A helical minibinder against a Chryseobacterium ankyrin repeat protein

A protein surface that mixes oily and charged side chains poses a double problem: a binder must shield the first kind from water without leaving the second buried and unpaired. The site considered here, on an ankyrin repeat domain-containing protein from Chryseobacterium, is such a surface. All structures and effects on binding are computed predictions, not measurements.

Target sequence: MILFSCSDFGLRSHKKQNREQYPPQKLFEGIQLQAAQKIFDEDNSGLENMINTQPEIINQLSEKKGYTLFLYATMLENIKGMEVLLQKGADPNIITPDLLVLRFRRQ

Starting binder sequence: ERLEALLFMLILLLNIVKRHKSKVVAKIFLEFFREFIKSSANSPSPPSESVRKIAKKLFREAKKVFGDDDEILDRLRRFLAQ

Predicted structure:
Amino acid sequence: MILFSCSDFGLRSHKKQNREQYPPQKLFEGIQLQAAQKIFDEDNSGLENMINTQPEIINQLSEKKGYTLFLYATMLENIKGMEVLLQKGADPNIITPDLLVLRFRRQ
Amino acid sequence: ERLEALLFMLILLLNIVKRHKSKVVAKIFLEFFREFIKSSANSPSPPSESVRKIAKKLFREAKKVFGDDDEILDRLRRFLAQ
């Protein structure tokens, strides 16, 4: 499987698959896990409150997989969560190759 | 690779715009698109042929979504002229 194949431009939603394959505890730990759980639950008020309290977690790369909260919100199509994260200073340029590596290993 | 990761994000964002018709996500797409162009211009080597090919297709699909949005069309024209 090529990471950037033409099939990736379809109207297919990956949200359901990503929720099944990547629950927050699989990707995150510690305080970030709690924020990731808010993203998963679509509790965007809770997410905003957590970021306000501990802003340092917003751009951390998770130890397990090197994910940011913004990438997770995007994978789950949590649009309001993405907006909250950007408004609070999420840096979209902090990107991890782990997501790309997982895609490269498929045939 | 940073360009490949940005391109992956652009694909995800565009698919969200297509399904949800979200103006918020469309704005985010344009911000990531600007970062993709900036990172490509700042790279010491040109993007790989596979990255260029996928980016070209991404921009074509974005045109279908945004129609005659002058901002994205202008950026698309400049990128393709490289």

The 82-residue binder engages mainly through its first two helices. Its Met9, Leu12, Ile16, Val24, Val25 and Ile28 cover a helical target surface that includes Phe70, Leu71, Thr74, Ile79 and Leu86. Binder Arg19 and His20 pair with target Glu77, and binder Arg2 and Glu35 hydrogen-bond to target Asn93. Each candidate is compared with the reference, the best design so far.

With Ile16 to Val, predicted binding holds steady. In the first helix, the shorter side chain still meets target Glu77 and Ile79, so the extra carbon seems dispensable. Only improvements are carried forward, and Ile16 stays.

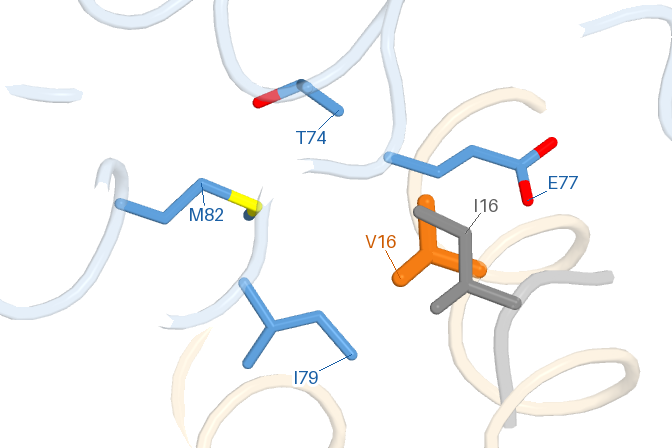
Ile16 to Val, with the old side chain gray, the new one orange, and target Thr74, Glu77, Ile79 and Met82 blue. These views use one predicted model apiece and draw its polar contacts as dashes; the text follows the consensus of the predictions, so the two can differ.

Binding after Arg2 to Ala is predicted to be about the same. Alanine, near the start of the first helix, gives up arginine's packing and hydrogen bonds with target Asn93. These may be worth little because water can satisfy the same groups.

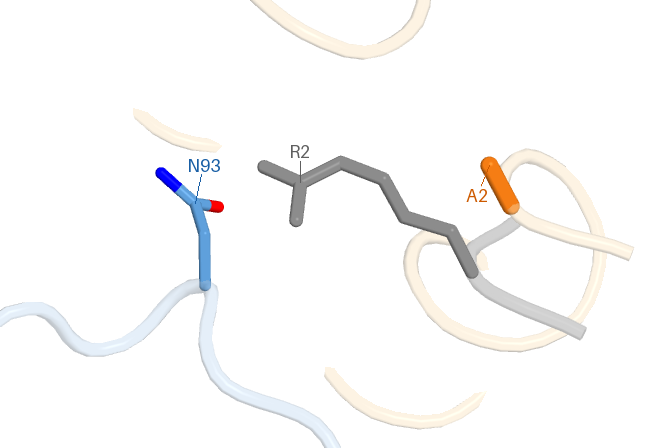
Arg2 to Ala, beside target Asn93.

The Arg2 to Tyr candidate is modelled as neither better nor worse than the reference. The binder shifts, and the ring lies against target Ile95 instead of bonding to Asn93, apparently an even trade.

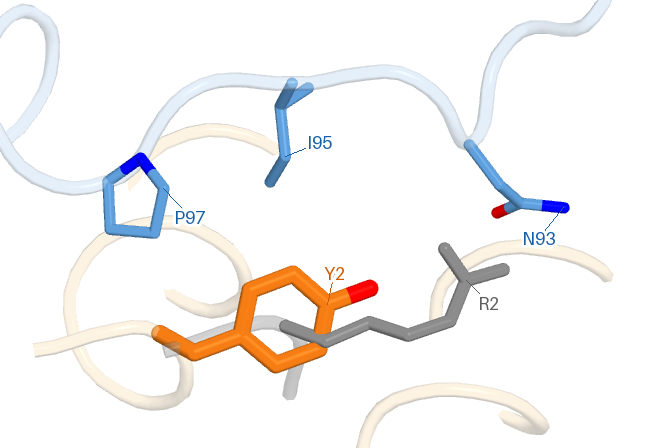
Arg2 to Tyr, with target Asn93, Ile95 and Pro97.

Ile28 to Phe leaves expected binding level. Either side chain reaches from the second helix to target Leu86. Binder Val25 exchanges target Ile79 for Met82, which suggests that packing is redistributed without being improved.

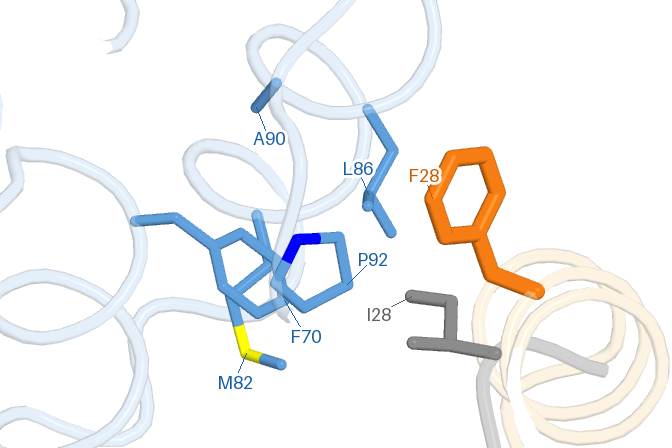
Ile28 to Phe, with target Phe70, Met82 and Leu86.

Predicted binding after Ser22 to Trp is weaker. The serine sits in a binder loop and only grazes target Ile79. With tryptophan the binder cannot be placed reliably, so no particular contact explains the loss, although the loop may tolerate bulk poorly.

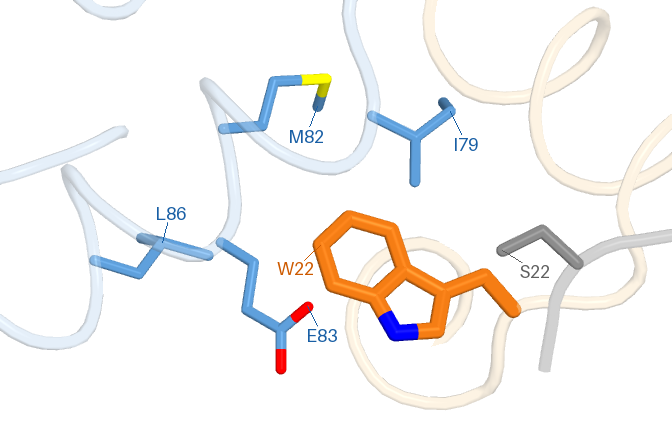
Ser22 to Trp, with target Ile79, Met82, Glu83 and Leu86.

The Arg2 to Gly candidate looks equivalent to the reference in the prediction. Like alanine, glycine loses the bonds to target Asn93, supporting the inference that this side chain contributes little.

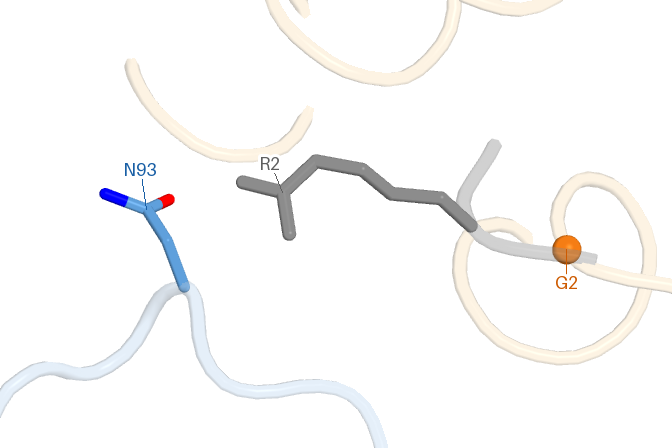
Arg2 to Gly, beside target Asn93.

For Glu61 to Gln, computed binding barely moves. The neutral amide in the third helix loses glutamate's contact with target Phe9, and the binder shifts. Neither the charge nor that contact appears essential.

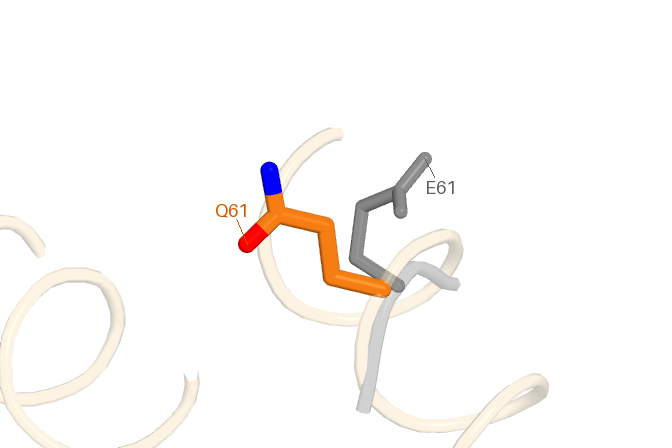
Glu61 to Gln, with the old binder laid onto the new pose.

Binding after Leu12 to Met is predicted to be stronger. Leucine, in the first helix, touches target Thr74, whereas methionine also reaches Phe4 and Met75. Binder Ile16 gains contact with target Thr74, though a few contacts lapse elsewhere. A flexible, unbranched chain plausibly follows this surface better than a forked one. This candidate becomes the reference.

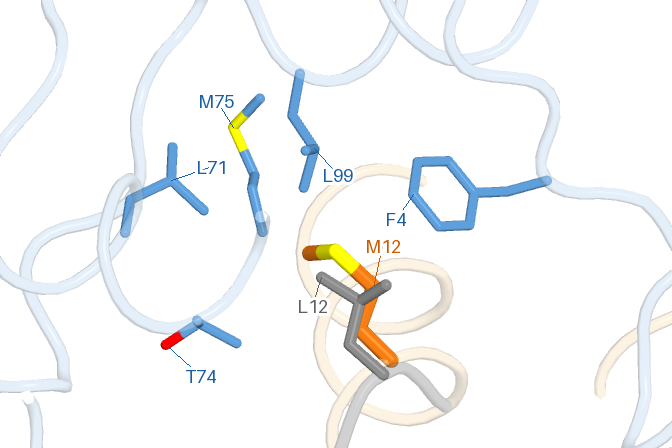
Leu12 to Met, with target Phe4, Leu71, Thr74 and Met75.

The Val25 to Pro candidate is modelled as a worse binder. Valine rests against target Ile79, which proline scarcely reaches. Proline also lacks a backbone amide hydrogen and may distort the second helix.

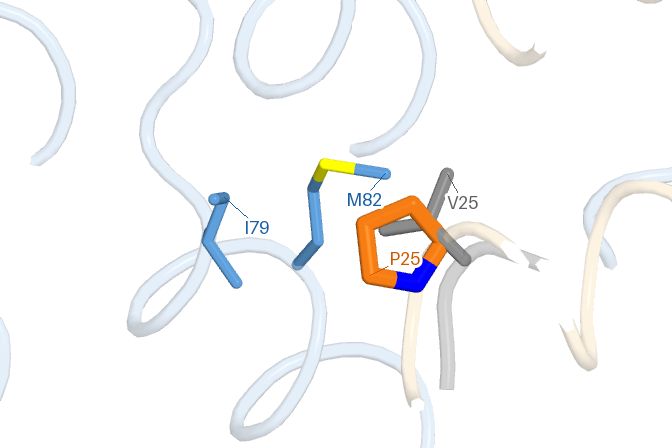
Val25 to Pro, with target Ile79 and Met82.

With Phe8 to Glu, predicted binding is essentially unchanged. The ring in the first helix lies against target Phe4 and Arg103. Glutamate loses the former but forms a salt bridge with the latter, so charge pairing may compensate for lost nonpolar contact.

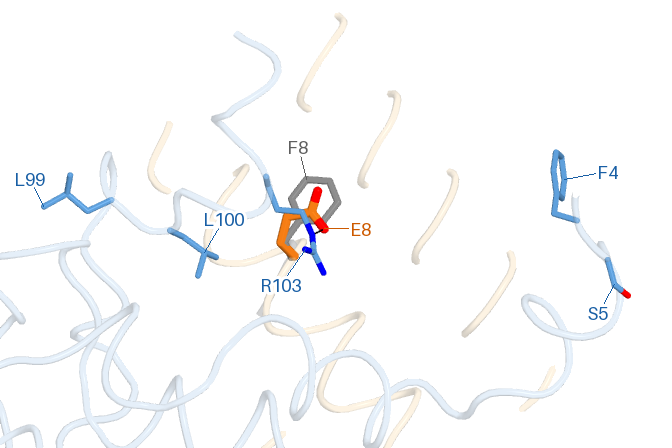
Phe8 to Glu, with target Phe4, Leu100 and Arg103.

Computed binding after Val24 to Phe is stronger. From the second helix, valine reaches only target Glu83, while phenylalanine spans Ile79, Met82, Glu83 and Leu86. The broad ring probably buries a largely nonpolar patch that valine leaves open. Phe24 joins Met12 in the reference.

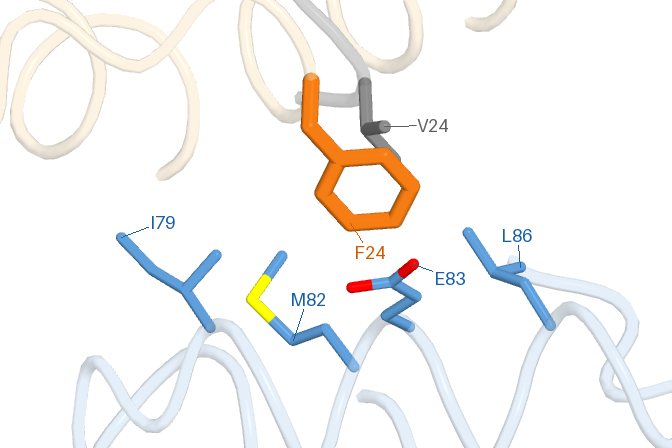
Val24 to Phe, with target Ile79, Met82, Glu83 and Leu86.

The Met12 to Phe candidate is predicted to bind less well. In this reference, methionine's only steady partner is target Thr74. The ring adds target Met75, but the binder shifts, suggesting that rigid bulk is accommodated at a cost to the overall fit.

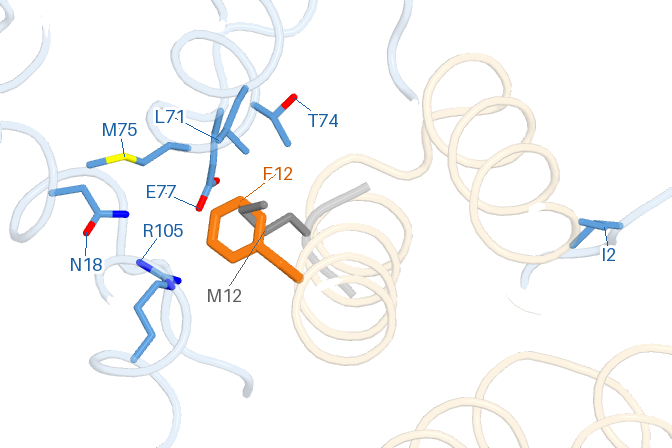
Met12 to Phe, with target Leu71, Thr74, Met75 and Glu77.

For Glu31 to Ala, expected binding holds steady. Neither residue at this second-helix position makes lasting contact with the target, which probably explains the indifference.

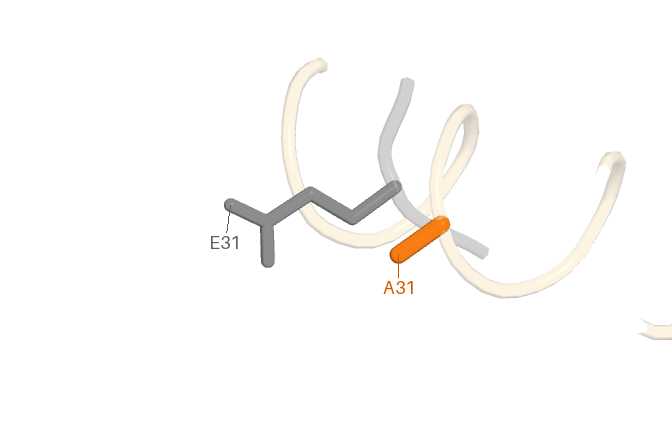
Glu31 to Ala, with no target residue close enough to draw.

Binding after Ile11 to Phe is modelled as about the same. Isoleucine, in the first helix, has no steady partner in this reference, while the ring meets target Phe9 and Gly10 as the binder shifts. Added contact evidently need not bring a net gain.

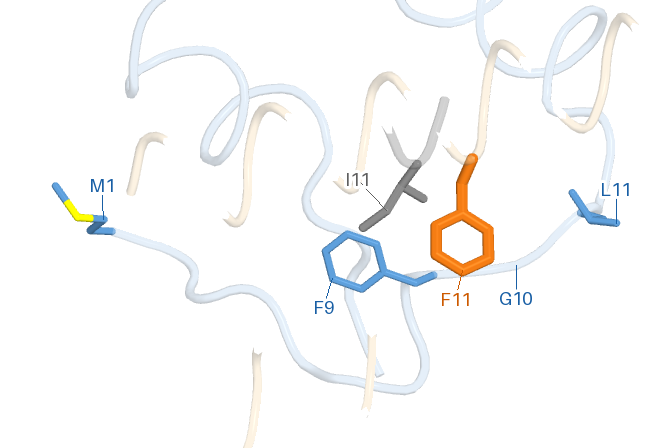
Ile11 to Phe, with target Phe9, Gly10 and Leu11.

The Leu6 to Gln candidate is predicted to be a far better binder. Leucine, in the first helix, only brushes target Asn93 and Ile95, whereas glutamine settles against Ile95. A polar tip may suit this edge of the interface, but no new hydrogen bond to the target appears, and the contacts do not explain so large a gain. Gln6 is carried forward with Met12 and Phe24.

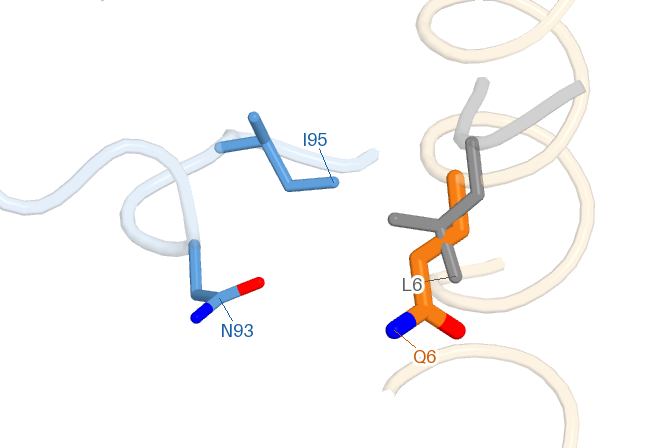
Leu6 to Gln, with target Asn93 and Ile95.

When Met12 to Phe is made in this new reference, predicted binding deteriorates sharply. The ring again touches target Met75 as well as Thr74, but binder Phe8 loses target Arg103 and binder Phe32 loses target Pro92. Extra local contact seems to come at the expense of packing farther away.

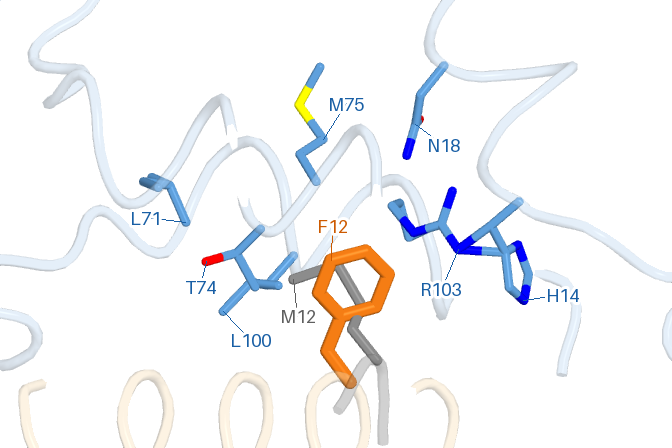
Met12 to Phe, with target Thr74, Met75, Leu100 and Arg103.

Computed binding after Lys64 to Ala is much the same. The binder shifts, but neither side chain at this third-helix position holds on to the target, so the charge appears unnecessary.

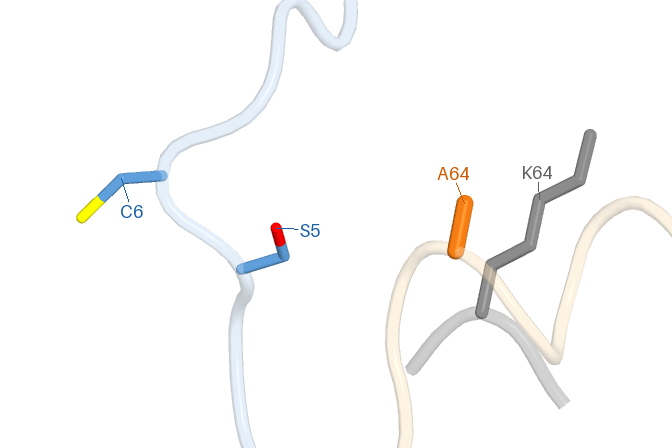
Lys64 to Ala, with target Ser5 and Cys6.

The Val65 to Ala candidate is modelled as no better or worse than the reference. This third-helix position has no steady target contact before or after. Binder Ile11 and Lys57 pick up target Phe9 without evident benefit.

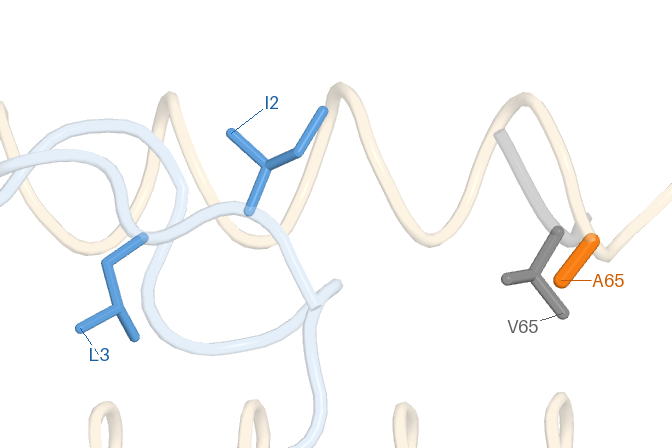
Val65 to Ala, with target Ile2 and Leu3.

With Ala5 to Leu, predicted binding deteriorates. Alanine sits against target Ile95, and leucine extends to Pro97 and Leu100 as well while the binder shifts. A small residue may let the first helix seat more comfortably.

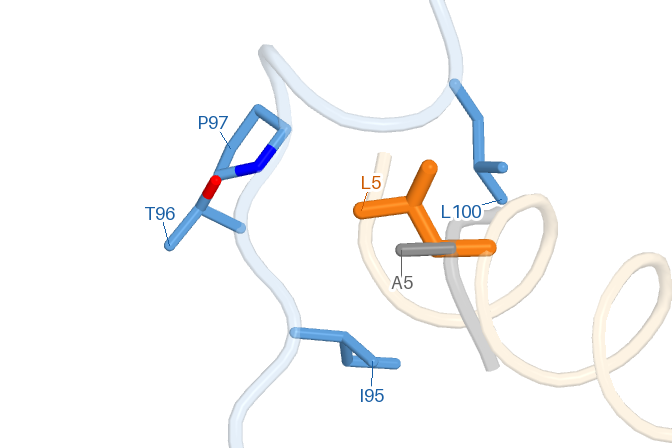
Ala5 to Leu, with target Ile95, Thr96, Pro97 and Leu100.

The best design overall carries Leu6 to Gln, Leu12 to Met and Val24 to Phe. It is predicted to bind far better than the starting binder, and its interface is modelled with confidence.

Final binder sequence: ERLEAQLFMLIMLLNIVKRHKSKFVAKIFLEFFREFIKSSANSPSPPSESVRKIAKKLFREAKKVFGDDDEILDRLRRFLAQ

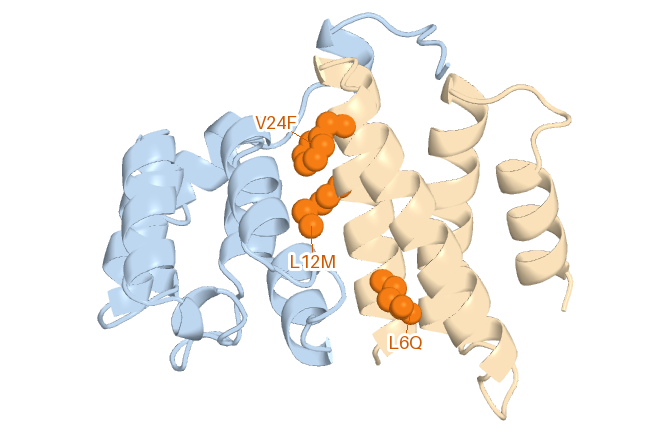
The final complex, with the target pale blue, the binder pale orange and the side chains that differ from the start as orange spheres.

For this target, the predictions favor two binder helices whose side chains match the local shape. On the first, they favor small Ala5 and polar Gln6 against target Ile95, and flexible Met12 against target Thr74. On the second, they favor aromatic Phe24 across target Ile79, Met82, Glu83 and Leu86, supported by the binder's nonpolar Val25 and Ile28. Binder Arg19 and His20 keep their polar pairing with target Glu77, although no edit tests its worth.

Binder positions 2, 11, 31, 61, 64 and 65 tolerate the replacements tried, positions 16 and 28 accept another nonpolar residue, and position 8 accepts either a ring or an acid beside target Arg103. The predictions disfavor Leu5, Phe12, Trp22 and Pro25 in the binder. Added bulk is favored at position 24, but elsewhere touching more of the target is no assurance of stronger predicted binding.